How does a small protein grip a surface made mostly of loops, where greasy methionine, valine and proline side chains lie among charged ones? It has to cover the nonpolar parts without stranding a charge away from water. That is the problem posed by this site on pseudoazurin from an unclassified Candidatus Accumulibacter, and our binder is a 66-residue miniprotein. All structures and binding outcomes here are computed, with none measured in the lab.

Target sequence: MKQQALQRIQQCALGTRQRQWTAPAESTDGRTGPGAPPLLTAGRVLALLCMLGAGGAHAEEITVRMLDVSADGPLAFDPGFVKATLGDTLVFSPSSKGHTTESLLIPDGAKPWKSGYDSETRITFEKEGVYLYGCEAHLRMGMVGVVQVGQPVNLDAAKAFAKAESAHFVMNRDRLMRELARVR

Starting binder: MPPNGILDSDGRRIPMSRALLKSVLEYLGESAVETDEVVEYDGALYRRIYLDDDVSILVRLDLEDQ

This is the structural model for those sequences.
């Protein structure tokens, strides 16, 4: 996890460096007077690059594939659990035909969604909490998934809903509760 | 004729290839009961398959395995 974050910061720094006719201290000389620039000048440049990199990681897009067959069994969203932050977007990919995505339980004030079949559906999260969703046609077969956005403010309600809903599944009966157990 | 030929017990279409249906039935194992019951719906004939005691699907008979 930390290694990937460092790599993103370095990539942002490289992109900024390419665009920028930077003022590295090529002109460390030529000043009137004896004052060479202090050696601390390089530290300020690095701090600016870090600030630019942090800004670039604010809004993430996370792809969730809708699959006929997955490592978790038939009829799955992959990944089945996503931890996101406010402003992130889930992109539901119609990787197998015949699937939708529809919200089943959402935090108070969040917008519900219901896609068409085989649609690349984009959901941007503006409320913290736990979101449960599924494929309408395959709901009884346990084709469901979980998103945590920030603080899981409605976790108790989500657990109660998931337990009740899973009782109706004919397969993948443990999936929703298992993915929900990953909420932190 | 609908392309997949698989309905729920209320006659609503379930998008599922015959290959995926086979995988689902294998996953369910002994819980799935393929019956000899034939049901006519909207001009076509279907075989009923129970996925558990209370849940069934209808699989169209006049389509070749796909």
């Amino acid at each position: 996890m930390k290694q990937q974050a460092l790599q993103r910061i370095q990539q942002c720094a490289l992109g900024t460096r390419q665009r920028q006719w930077t003022a590295p201290a090529e002109s460390t000389d030529g000043r009137t007077g004896p004052g060479a620039p202090p050696l601390l000048t390089a530290g300020r440049v690095l701090a600016l690059l870090c600030m630019l990199g942090a800004g670039g990681a604010h809004a993430e897009e996370i792809t969730v594939r809708m699959l006929d067959v997955s490592a978790d069994g038939p009829l799955a969203f992959d990944p089945g659990f996503v931890k996101a932050t406010l402003g992130d977007t889930l992109v539901f990919s119609p990787s197998s035909k015949g699937h939708t995505t529809e919200s089943l339980l959402i935090p108070d004030g969040a917008k519900p969604w219901k896609s068409g079949y085989d649609s690349e559906t984009r959901i941007t999260f503006e409320k913290e909490g736990v979101y449960l969703y599924g494929c309408e046609a395959h709901l009884r077969m346990g084709m469901v998934g979980v998103v945590q956005v920030g603080q899981p403010v409605n976790l108790d309600a989500a657990k109660a809903f998931a337990k009740a809903e899973s009782a109706h599944f004919v397969m993948n009966r443990d999936r929703l509760m298992r993915e929900l157990a990953r909420v932190r | 004729m609908p392309p997949n030929g698989i309905l729920d017990s209320d006659g609503r279409r379930i998008p599922m290839s015959r290959a995926l249906l086979k995988s689902v039935l294998e996953y369910l194992g002994e819980s799935a009961v393929e019956t000899d019951e034939v049901v006519e719906y909207d001009g076509a004939l279907y075989r009923r398959i129970y996925l558990d005691d209370d849940v069934s699907i209808l699989v169209r008979l006049d389509l070749e395995d796909q």

Each design is compared with the baseline, the best design up to that point. Changes are always in the binder.

## Positions 27 and 51

Should Y27F/L51I be considered a downgrade? Yes, predicted binding weakens. Tyr27, in the binder's helix, lies against the target's Pro74 and Met171 and hydrogen bonds to its Asn172. Phenylalanine touches all three but lacks the hydroxyl, and the bond disappears. Ile51 meets the target's Val170 as leucine did, while the binder shifts and its Pro15 loses several contacts. The missing bond is a plausible cause, though the two changes can't be separated.

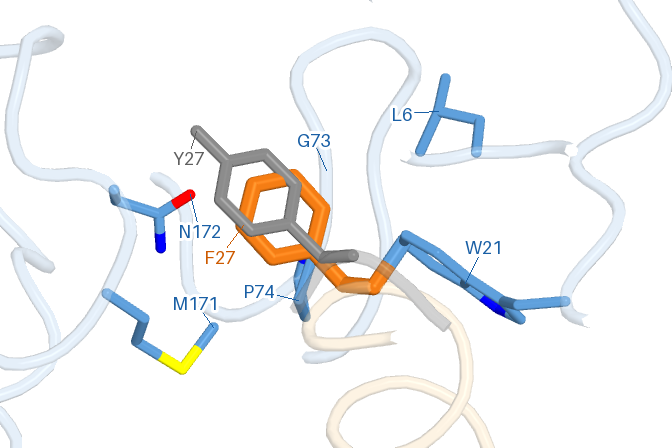
Y27F near the target's Pro74, Met171 and Asn172, with the old side chain gray, the new one orange and target residues blue. Dashes in these pictures mark polar contacts in a single prediction; the text follows the consensus of the predictions, so the two can differ.

## Position 40

Is E40D an upgrade? No, the prediction is more of a sidegrade. This strand position keeps its negative charge and has no lasting contact with the target at either length. The binder shifts, but the baseline stays.

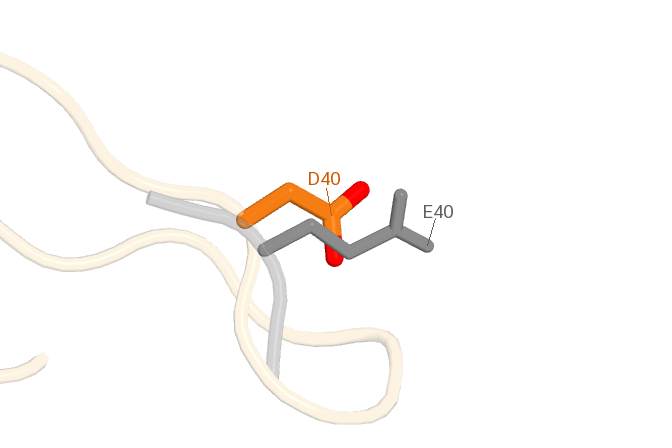
E40D, with no target residue close enough to draw.

## Positions 16 and 51

What does M16K/L51V do to binding? It brings a large predicted reduction. In the baseline, the binder's loop residue Met16 touches the target's Met141, and strand residue Leu51 covers its Val170. The variant can't be placed reliably, so its contacts are unknown. A charge beside methionine or a shorter side chain against valine could each be costly.

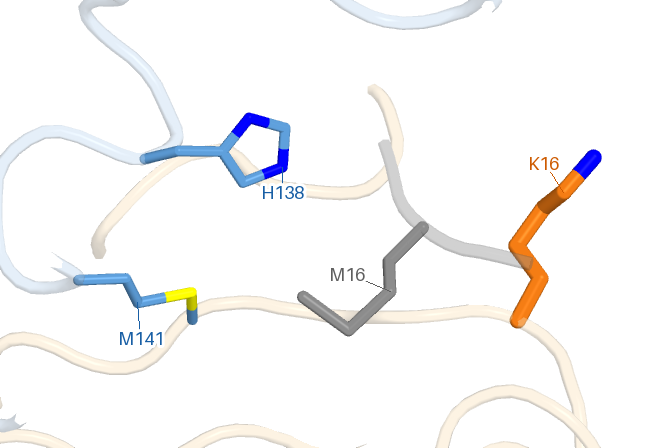
M16K laid onto the earlier design's pose, beside the target's His138 and Met141.

## Position 24

Does V24I leave affinity intact? No, predicted affinity actually rises sharply. Val24, in the helix, touches only the target's Met171, whereas isoleucine, one carbon larger, also reaches its Pro74. The binder resettles: Ser17 hydrogen bonds to the target's Asp68, Ser23 meets its Val69, and Met16 leaves its Met141. The extra carbon probably improves the fit against a nonpolar patch. V24I enters the baseline.

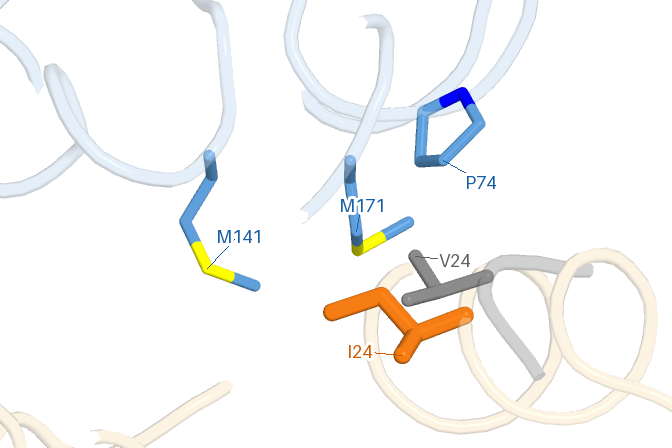
V24I with the target's Pro74, Met141 and Met171.

## Position 28

Is L28D a step down? Yes, a large one in the prediction, with no dependable binding arrangement. Leu28 has no steady hold on the target, so contacts don't explain this. Aspartate is a poor helix former and costly to bury, and it may disturb the binder's own structure.

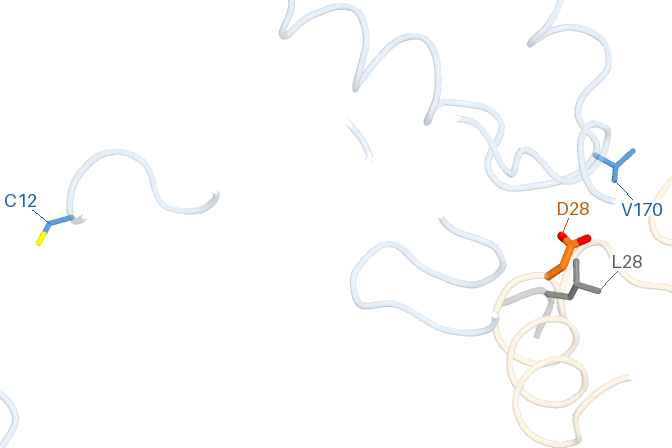
L28D with the target's Cys12 and Val170.

## Positions 30 and 51

Is E30M/L51A an upgrade? No, it is a steep predicted downgrade, and the binder's placement becomes uncertain. The loop residue Glu30 has no regular target partner, but Leu51 in this baseline touches the target's Met141 and Val170. Cutting it to alanine probably uncovers that greasy surface, although Met30 may share the blame.

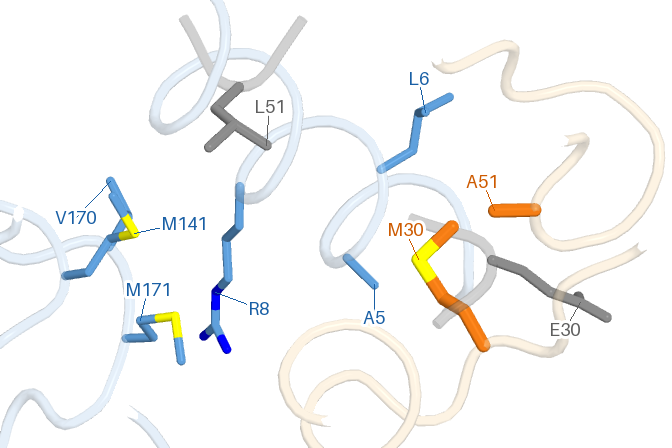
E30M/L51A with target residues including Met141, Val170 and Met171.

## Positions 30 and 31

What is the binding outcome of E30D/S31D? No meaningful shift is predicted. Loop position 30 stays clear of the target, and Asp31 only grazes its Lys2, where serine had no steady contact. The pose moves, but so glancing an encounter apparently adds little, and the baseline stands.

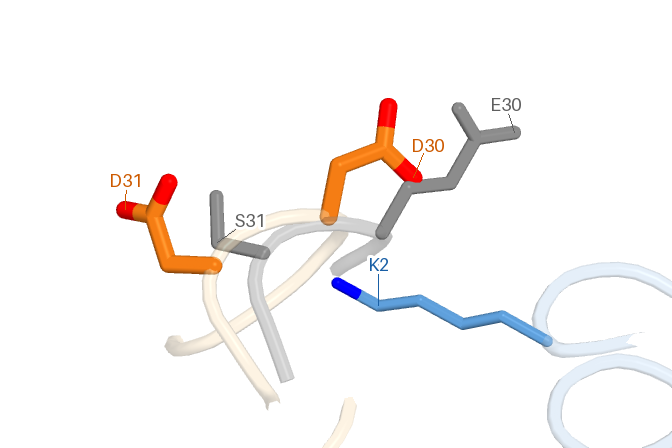
E30D/S31D near the target's Lys2.

## Position 28 again

Does L28V preserve affinity? Yes, predicted affinity is intact despite a shift in pose, and the baseline keeps leucine. Neither side chain makes lasting contact with the target. Set beside the aspartate result, this suggests that nonpolar character matters more here than exact size.

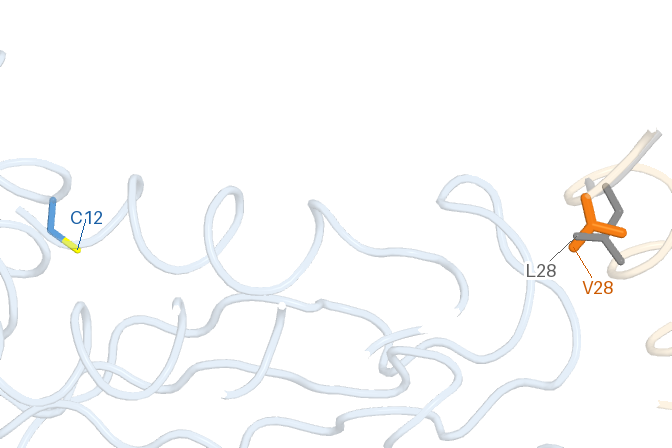
L28V near the target's Cys12.

## Positions 12 and 24

Should R12K/I24Y count as a downgrade? Yes, predicted binding falls steeply, leaving no trustworthy pose. In the baseline, the binder's Arg12 forms a salt bridge with the target's Glu136, and Ile24 fits against its Pro74 and Met171. Lysine keeps the charge but changes its reach and geometry, while tyrosine may be too bulky. Either could be responsible.

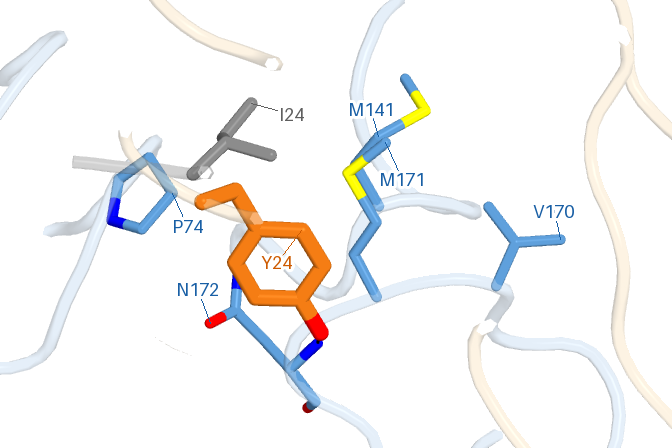
I24Y among target residues including Pro74, Met141 and Met171.

## Position 9

Is S9T an upgrade? No, it is predicted to be a lateral move. The binder's Ser9 just brushes the target's Arg140, and threonine loses that touch as the pose shifts. The contact seems dispensable, and the baseline is unchanged.

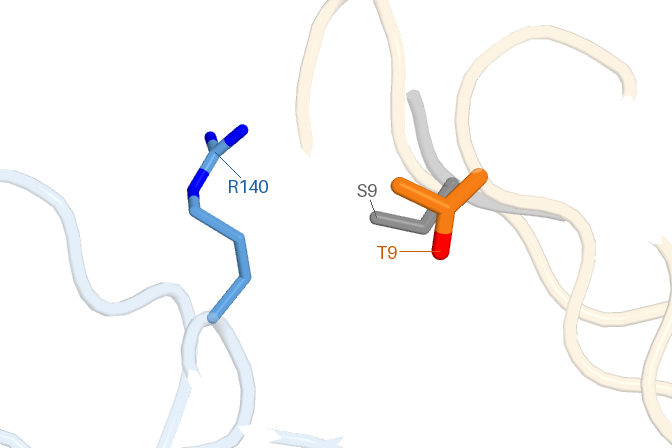
S9T near the target's Arg140.

## Positions 8 and 50

How does D8E/Y50Q affect binding? The prediction is an improvement. Neither strand position has steady contact with the target before or after, though the binder's Val55 now rests against the target's Arg140. The effect may be indirect, and neither change can be credited alone. Both join V24I in the baseline.

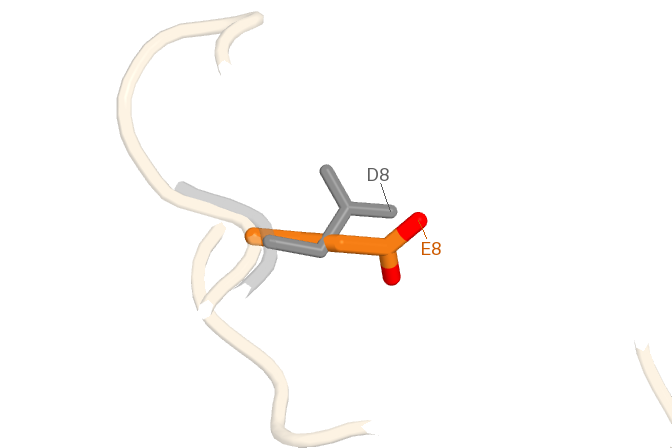
D8E, with no target residue within drawing range.

## Position 7

Does L7D leave affinity intact? No, predicted affinity drops sharply. The binder's strand residue Leu7 lies against the target's Met141. Aspartate keeps that contact and adds a hydrogen bond to the target's His138, but the binder shifts and its Asp10 loses a salt bridge to the target's Arg140. One new bond probably can't repay that loss and the cost of a polar group against methionine.

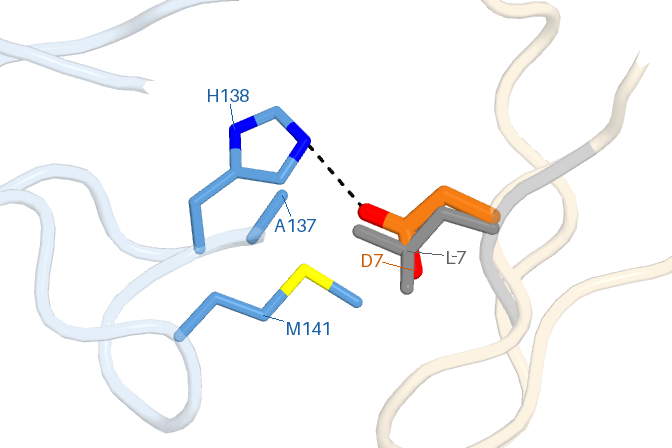
L7D with the target's Ala137, His138 and Met141.

## Position 20

Is L20Y a downgrade? Yes, a large one by prediction. Leu20, in the helix, sits against the target's Asp68 and Leu75. Tyrosine keeps both contacts and reaches the target's His138 with a hydrogen bond. However, the pose moves, and the binder's Arg47 ends up near the target's Arg8. The ring may be too large, forcing a placement that brings like charges together.

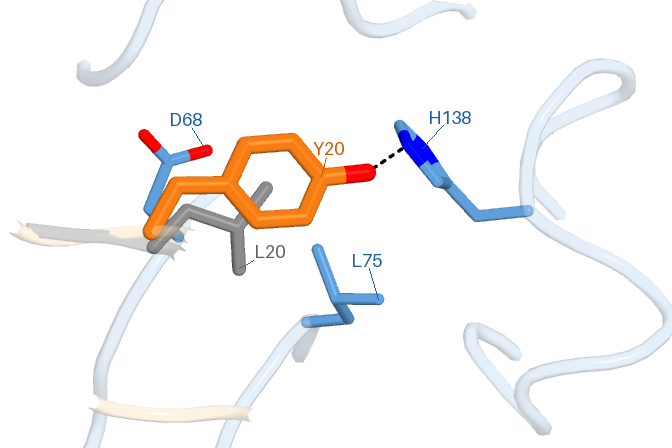
L20Y with the target's Asp68, Leu75 and His138.

## Position 24 again

Is I24F an upgrade? No, it is a predicted downgrade. Phenylalanine keeps the target's Met171 but trades its Pro74 for Leu75 and Met141. The binder shifts, and its Val55 comes away from the target's Arg140. This spot seems to favor a particular size, with valine a little short and aromatic rings too large.

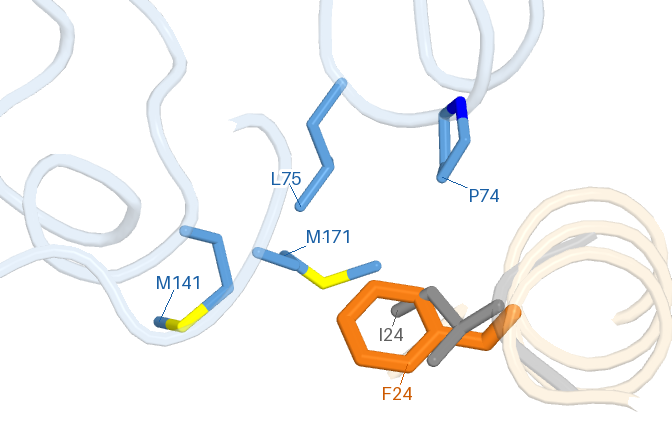
I24F with the target's Pro74, Leu75, Met141 and Met171.

## Positions 7 and 52

What is the binding outcome of L7H/D52P? A large reduction is predicted. His7 retains leucine's contact with the target's Met141 and adds its His138. Pro52 still touches the target's Val170 but cannot make aspartate's salt bridge to its Arg140. The binder's Asp54 loses its bridge to that arginine too, while Asp53 gains a backbone hydrogen bond to it. The lost charge pairs and a more polar position 7 are both plausible causes.

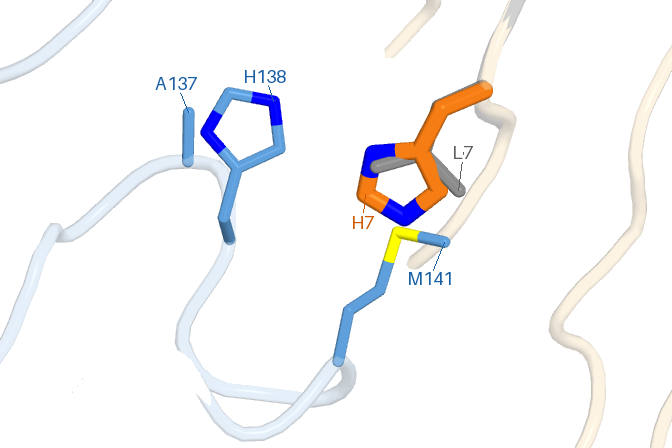
L7H with the target's Ala137, His138 and Met141.

## What the target wants

The best design is D8E/V24I/Y50Q, with a confidently modelled interface and far better predicted binding than the start.

Final binder: MPPNGILESDGRRIPMSRALLKSILEYLGESAVETDEVVEYDGALYRRIQLDDDVSILVRLDLEDQ

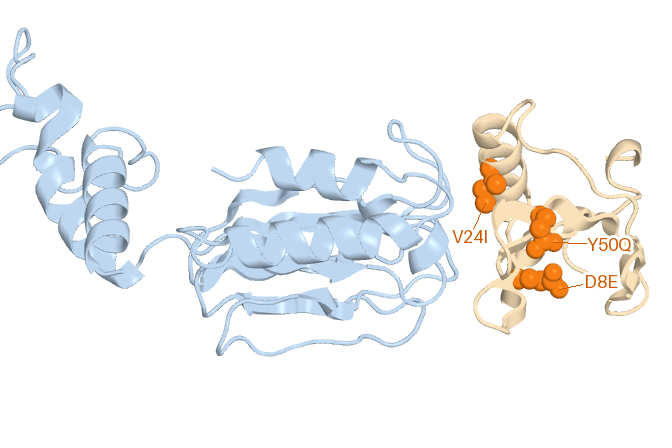
The final complex, with the target pale blue, the binder pale orange and the changed side chains as orange spheres.

The predictions favor medium-sized aliphatic side chains on this target's nonpolar patches: Ile24 against its Pro74 and Met171, Leu20 against its Leu75, Leu7 against its Met141, and Leu51 with Val55 against its Val170. Position 28 seems to need a nonpolar residue too, despite making no steady target contact.

Polar partners complete the modelled interface. The binder's Asp10, Asp52 and Asp54 pair with the target's Arg140, Arg12 with its Glu136, and Ser17 with its Asp68, while Tyr27 hydrogen bonds to the backbone of its Asn172. These look worth keeping, although none was changed alone.

The predictions argue against aromatic rings at binder positions 20 and 24, aspartate at 7 or 28 and, less certainly, a smaller side chain at 51. They also favor fit over extra hydrogen bonds, since both designs that add one to the target's His138 fare far worse.